# Tuning a minibinder against MopB

The target is the molybdenum-pterin-binding protein (MopB) from Archaeoglobus.

Target sequence: MDIRFRVWIEKGGNHVAGKGGVAILKAIEEEGSISAASKKLGMSYRYVWGYIKKMEEVIGKVVESEKGGSGGGKTVLTEKGREIVRLYEFYESIVKKLASGDFERVEVRDGKVTPEVQDGEYVLIKL

Starting binder: MPRPYPNTLKIIRLDTGAVHEMTARIDDDGRLILRIRREGTDDFRAVLALTDDAARYFLSLLD

Here is the predicted structure of the unmutated complex.
Amino acid sequence: MDIRFRVWIEKGGNHVAGKGGVAILKAIEEEGSISAASKKLGMSYRYVWGYIKKMEEVIGKVVESEKGGSGGGKTVLTEKGREIVRLYEFYESIVKKLASGDFERVEVRDGKVTPEVQDGEYVLIKL
Amino acid sequence: MPRPYPNTLKIIRLDTGAVHEMTARIDDDGRLILRIRREGTDDFRAVLALTDDAARYFLSLLD
Repeated sequence: MDIRFRVWIEKGGNHVAGKGGVAILKAIEEEGSISAASKKLGMSYRYVWGYIKKMEEVIGKVVESEKGGSGGGKTVLTEKGREIVRLYEFYESIVKKLASGDFERVEVRDGKVTPEVQDGEYVLIKL
Repeated sequence: MPRPYPNTLKIIRLDTGAVHEMTARIDDDGRLILRIRREGTDDFRAVLALTDDAARYFLSLLD
């Protein structure tokens, strides 16, 4: 089954960021400036700036200037900005796996998982 | 009376032990709204809005 969906992050019922907002934050982290991030994404500078500003109205600063470096100022994510990216990617990955059927059903009894699974990192969804 | 669905699932991240919750409801427009948040916090949450076949599929996972 091919399931289509959208995921976004909220705080207090207010929209913070979806796929586009997270792509903007990631591009800023990679490129070191809003201008370069905008060019990489094919988005206008004004649109990217406006998106960041809207996020910041809900949750506070998500980008900041990095000072003290020898290469001049860079734009980086704040810890809050990094948290948004981490949460979005974690939740999106879970939803994608559920939508694609990429999961195993197991029983856990006395600390044992049946059937046995491969080594790896897992998330349990408890029914 | 309608049968109760389990409206809350626990999602346990095994590498950290962190627990998240996914809840389901139908909104006024008939969309299935799924919300996922970290247990015990009133911080960020992920939200999905699903219609039609996608909604039926996700509801079937809760059975």

All structures and binding effects described here are predictions, and none has been measured.

## The fourth strand, first strand and helix

Is it correct to say that R37Y/F44M outperforms the starting binder? No, predicted binding is on par, so the start remains the parent sequence. Binder Met44 keeps Phe44's contacts with target Ile9, Ile59, Glu83 and Leu87 but loses Lys11, Lys80 and Ile84, suggesting that another hydrophobic side chain can serve here. Binder position 37 contributes little contact either way.

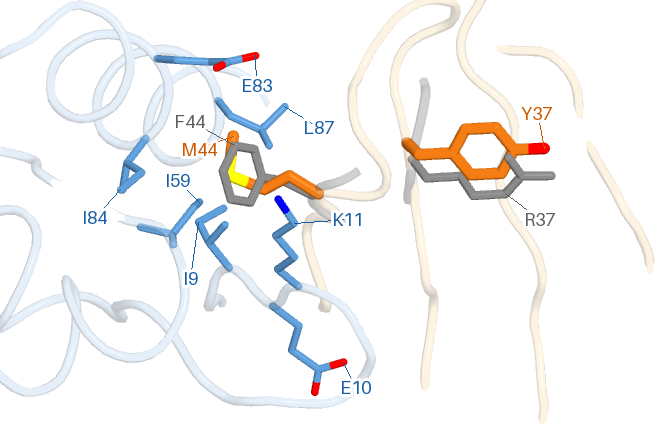
R37Y/F44M, with old side chains in gray, new ones in orange and target residues, including Ile9, Ile59 and Leu87, in blue. In every panel, a dashed line is a polar contact in that particular model; only those that persist from model to model count as bonds in the text.

Is I12L beneficial, detrimental or neutral? Neutral in the prediction, and it is not kept. Both isomers pack against target Leu124 and form a backbone hydrogen bond with it.

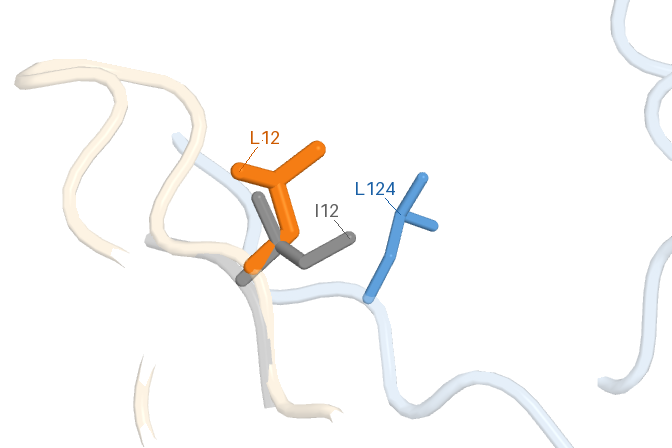
I12L beside target Leu124.

Does F58Y reduce affinity for the target? Yes, predicted affinity falls. Binder Phe58 rests against target Leu98 and Ala99, whereas the mutant cannot be placed reliably. The added hydroxyl may be costly to bury on this nonpolar patch.

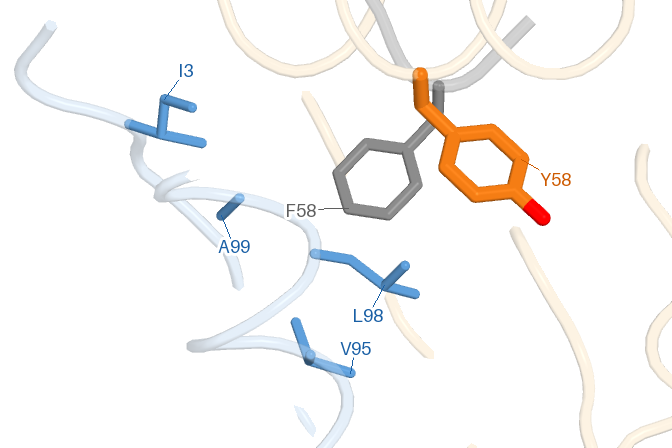
F58Y with target Ile3, Val95, Leu98 and Ala99.

Does L14R/I36V/A46R/F58Y make the binder stick better? No, modelled binding worsens. In the parent sequence, Leu14 touches target Tyr122 and Leu124, while binder Ile36 and Ala46 meet target Tyr91. The mutant has no dependable pose, and since F58Y is unfavorable alone, the other changes cannot be judged.

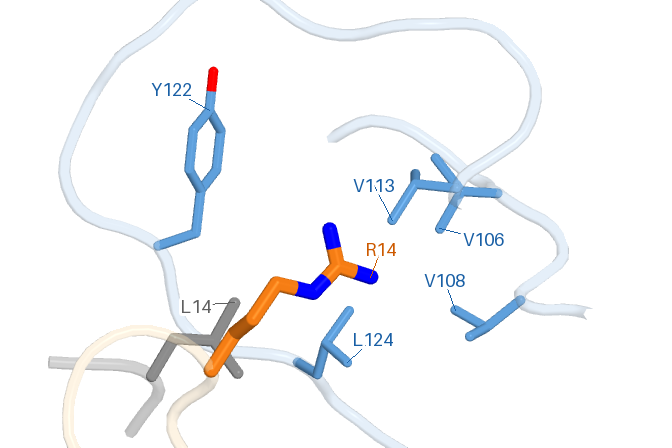
L14R laid onto the earlier pose, near target Tyr122 and Leu124.

Is F44R predicted to improve on the parent sequence? No, it is a step backward. Binder Phe44 lies among target Ile9, Ile59, Ile84 and Leu87, probably a poor setting for a charge, and no clear complex emerges with arginine.

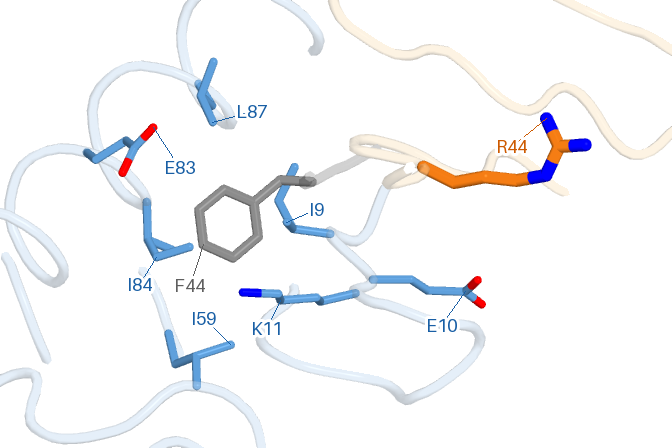
F44R laid onto the earlier pose, near target Ile9, Ile59 and Leu87.

After L14K/V47L/L48R/F58E, does the binder bind more or less avidly? Less avidly, by prediction. Charges replace hydrophobic contacts at binder Leu14, Phe58 and Leu48, the last of which lies against target Phe5, Val7 and Val95. Any of the changes could explain why the mutant finds no settled position.

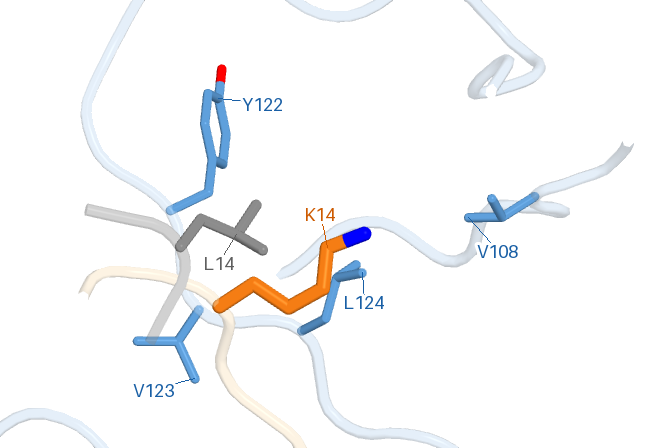
L14K laid onto the earlier pose, near target Tyr122 and Leu124.

Is it correct that R37M/V47L outperforms the parent sequence? No, it is predicted to underperform, leaving the starting binder in place. Binder Val47 pairs with target Trp8's backbone and touches Trp8 and Glu10, while binder Arg37 only grazes target Tyr91. Losing a strand-favoring valine may explain the mutant's uncertain placement, but neither change is tested alone.

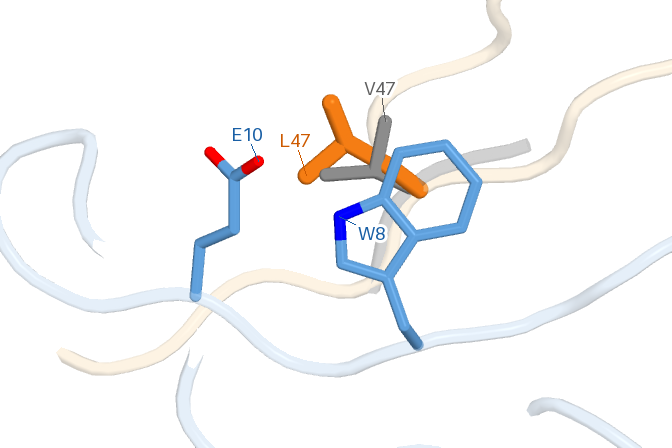
V47L with target Trp8 and Glu10.

## Around the fourth strand and along the first

Which label fits L50E: beneficial, detrimental or neutral? Beneficial in the model, and this mutant becomes the parent sequence. Binder Leu50 touches only target Phe5. Glutamate keeps that contact, packs against target Arg4 and forms a salt bridge with Arg6, so complementary charge is a likely cause. The binder's first strand also rearranges its backbone pairing.

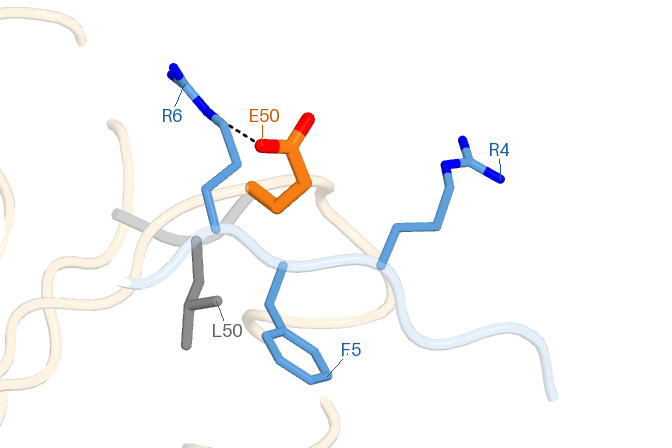
L50E with target Arg4, Phe5 and Arg6.

With binder Glu50 in place, does F44R reduce affinity? Yes, predicted affinity drops sharply. Binder Phe44 still occupies the hydrophobic patch around target Ile9 and Leu87, and arginine again yields no reliable complex.

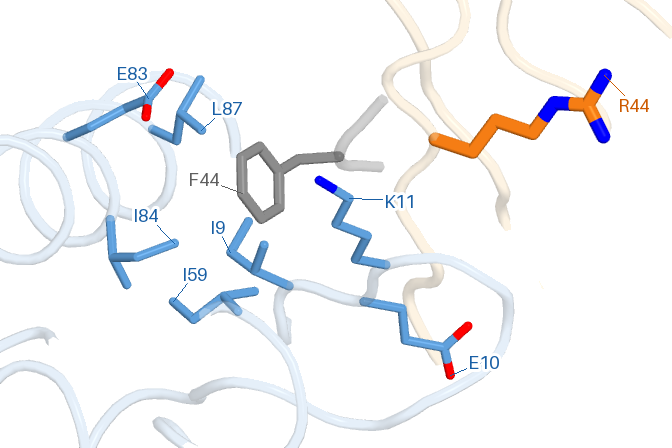
F44R laid onto the earlier pose, near target Ile9, Ile84 and Leu87.

Does K10Y/I12Q/D53K/A54L help the binder stick? No, computed binding is far worse, with no trustworthy pose. Binder Lys10 and Ile12 pair with the target strand around Val123, and binder Ala54 touches target Ile3. Polarity at 12 or bulk at 54 could disturb these contacts, though the effects cannot be separated.

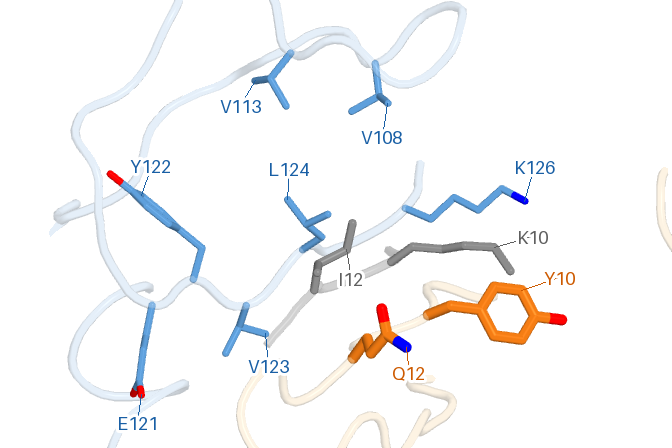
K10Y/I12Q with target Tyr122, Val123 and Leu124.

Is R45I/A46G predicted to be an improvement? Yes, and both changes carry forward. Binder position 45 trades a backbone bond with target Glu10 for packing against Tyr91. Binder position 46 leaves that tyrosine and bonds to target Trp8's backbone. The pose shifts, apparently sliding the fourth strand by one residue so that isoleucine faces the aromatic ring.

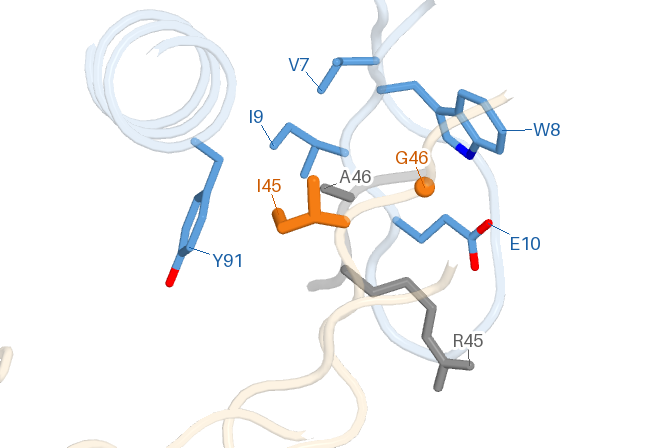
R45I/A46G with target Trp8, Glu10 and Tyr91.

## The first strand, its loop and the helix

After L14G, is binding more or less avid? More avid, the model suggests, and the change is kept. Binder Leu14 packs and pairs with target Tyr122. Glycine bonds to target Glu121's backbone instead, while binder Gly17 pairs with Tyr122. Glycine's flexibility may let the loop fit this target strand better.

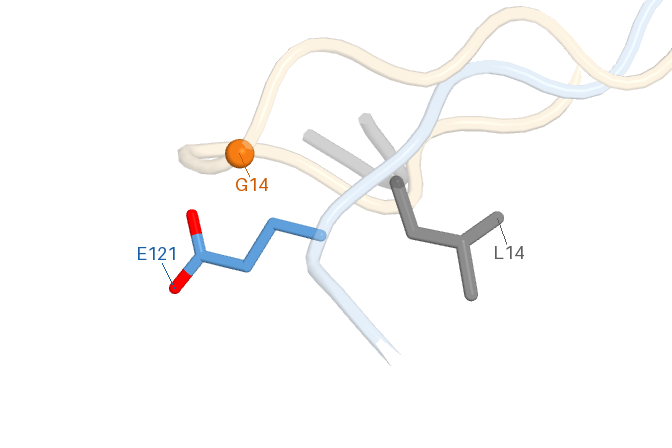
L14G near target Glu121, with the old binder laid onto the new pose.

Is it fair to say that K10Y/Y57L outperforms the parent sequence? No, predicted performance is level, and neither change stays. Binder Tyr10 exchanges lysine's contacts, including target Tyr122 and Leu124, for Phe103, Arg105, Ile125 and Leu127. Binder Leu57, lacking a hydroxyl, loses hydrogen bonds to the target backbone at Leu98 and Gly101. Gains and losses may cancel.

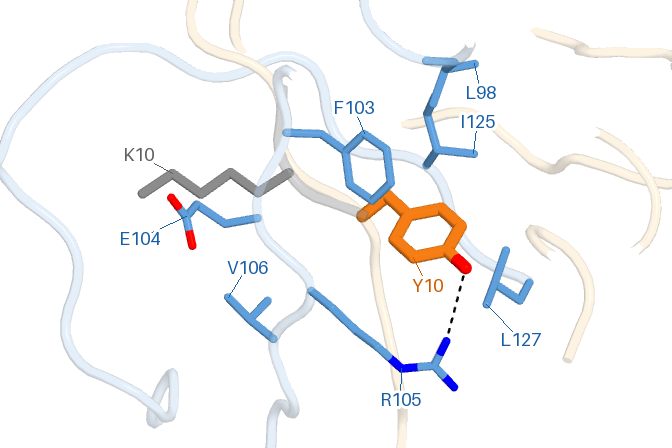
K10Y with target Phe103, Arg105 and Leu127.

Would you call D53R/S60Y beneficial, detrimental or neutral? Detrimental to predicted binding. Binder Asp53 touches target Met1 and hydrogen-bonds to Asp2's backbone, whereas arginine meets only target Ile3. Binder Thr51 also loses target Asp2. Since binder position 60 merely brushes the target either way, the loosened hold on the target's N-terminus seems the likelier cause.

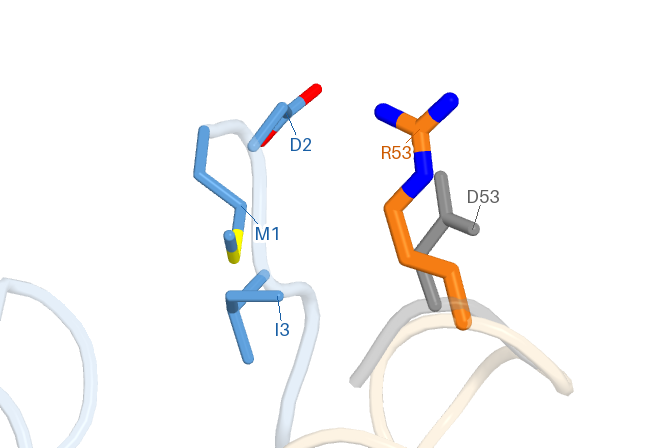
D53R with target Met1, Asp2 and Ile3.

Does I11A/A54P lower affinity? Yes, expected affinity falls steeply, and the mutant's placement is uncertain. Alanine removes much of the binder side chain that meets target Ile94, Lys97 and Leu98, while proline may distort the binder's helix beside target Ile3. Either could be responsible.

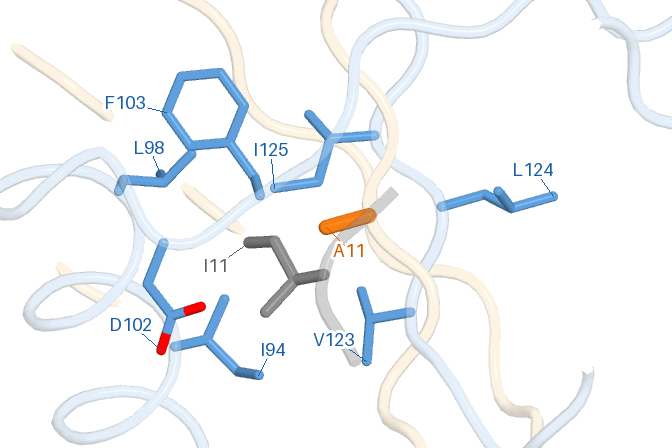
I11A laid onto the earlier pose, near target Ile94, Leu98 and Val123.

Does R13D/E39I make the binder stick better? Yes, modelled binding improves, giving a new parent sequence. Binder Asp13 retains only target Phe90 among arginine's partners, and binder Ile39 gives up a salt bridge to target Lys126. These losses do not explain the gain. It may come from the shifted pose, in which binder Lys10 again pairs with target Val123.

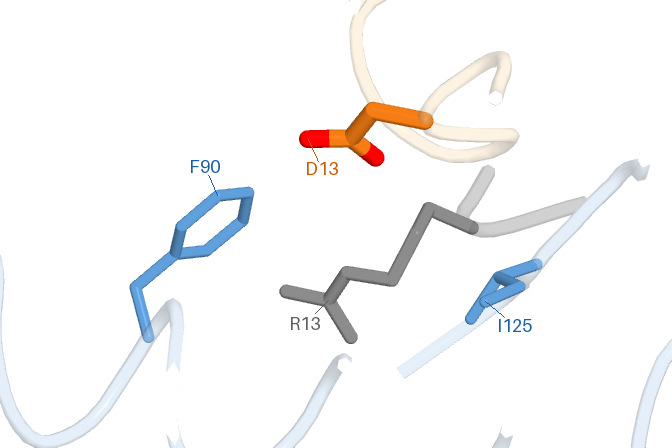
R13D near target Phe90 and Ile125, with the old binder laid onto the new pose.

Is K10H/I11L/I12K/M22E a predicted improvement? No, it is a large step backward. Binder Ile12 packs against target Tyr122 and Leu124 and pairs with Val123 and Ile125, but lysine makes no lasting contact. The pose moves, and binder His10 lacks the backbone bond to target Val123. New pairing between binder Glu22 and target Lys126 apparently cannot compensate.

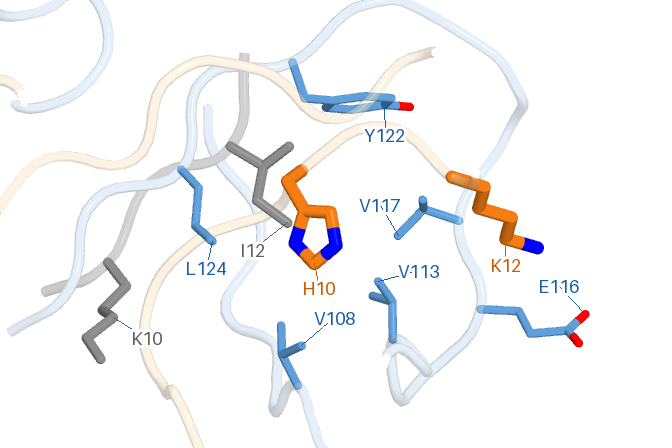
K10H/I12K near target Tyr122 and Leu124, with the old binder laid onto the new pose.

## The target's helix face and N-terminal strand

After H20F/D43E/F44R/T51S, does the binder hold on more or less avidly? More avidly, by prediction, and all four changes are kept, though none can be credited alone. Binder Phe20 loses histidine's hydrogen bond to target Tyr91 but extends its packing from Phe90 and Tyr91 to Ile94. Binder Glu43 leaves target Lys11 and hydrogen-bonds to Tyr91, while binder Ser51 preserves the bond to target Asp2.

Why might F44R behave differently here? In this parent sequence, Phe44 has already left the hydrophobic patch and pairs with target Glu10's backbone. Arginine keeps that pairing and adds a salt bridge to Glu10, so its charge probably suits the new surroundings.

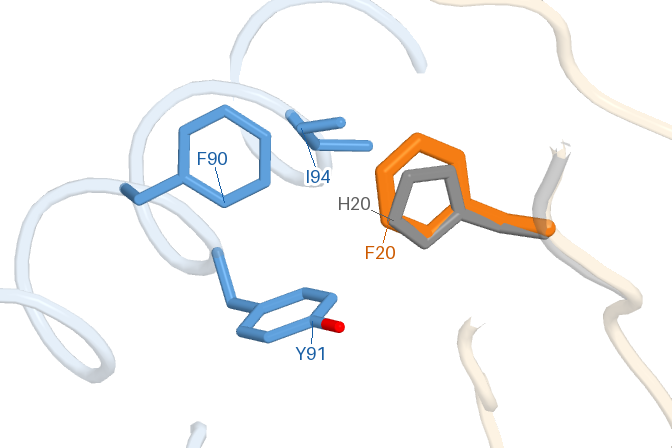
H20F with target Phe90, Tyr91 and Ile94.

Is it correct that E50L outperforms the parent sequence? No, it is predicted to underperform badly, so binder Glu50 stays. Leucine still touches target Arg4 and Phe5 but loses the salt bridge to Arg6, and some first-strand contacts disappear too. This reversal supports the inference that negative charge matters here.

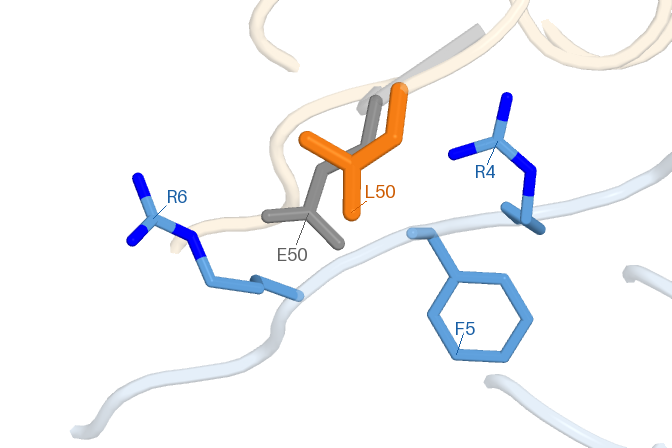
E50L with target Arg4, Phe5 and Arg6.

## The whole interface

The best design carries R13D/L14G/H20F/E39I/D43E/F44R/R45I/A46G/L50E/T51S and is predicted to bind far better than the start, with a confidently modelled interface.

Final binder: MPRPYPNTLKIIDGDTGAVFEMTARIDDDGRLILRIRRIGTDERIGVLAESDDAARYFLSLLD

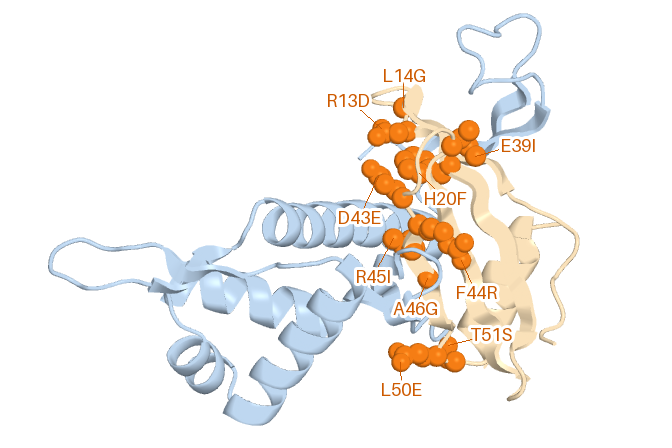
The final complex, with the target pale blue, the binder pale orange and side chains that differ from the start as orange spheres.

The predictions favor a binder that pairs backbones with two target strands, Arg4 to Glu10 and Val123 to Ile125. Single changes best support binder Glu50 beside target Arg6, glycine at binder position 14, and phenylalanine over tyrosine at 58.

Contacts and combined changes also favor hydrophobic binder residues at 11 and 12, and at 20 and 45 around target Tyr91. Binder Asp53 and a small residue at 54 appear to suit the target's N-terminus.

The predictions disfavor removing the acid at 50 or placing polar groups in hydrophobic contacts. Binder position 44 shows how this depends on the pose: it favors a nonpolar side chain when facing target Ile59 and Leu87, yet accepts arginine when paired with target Glu10.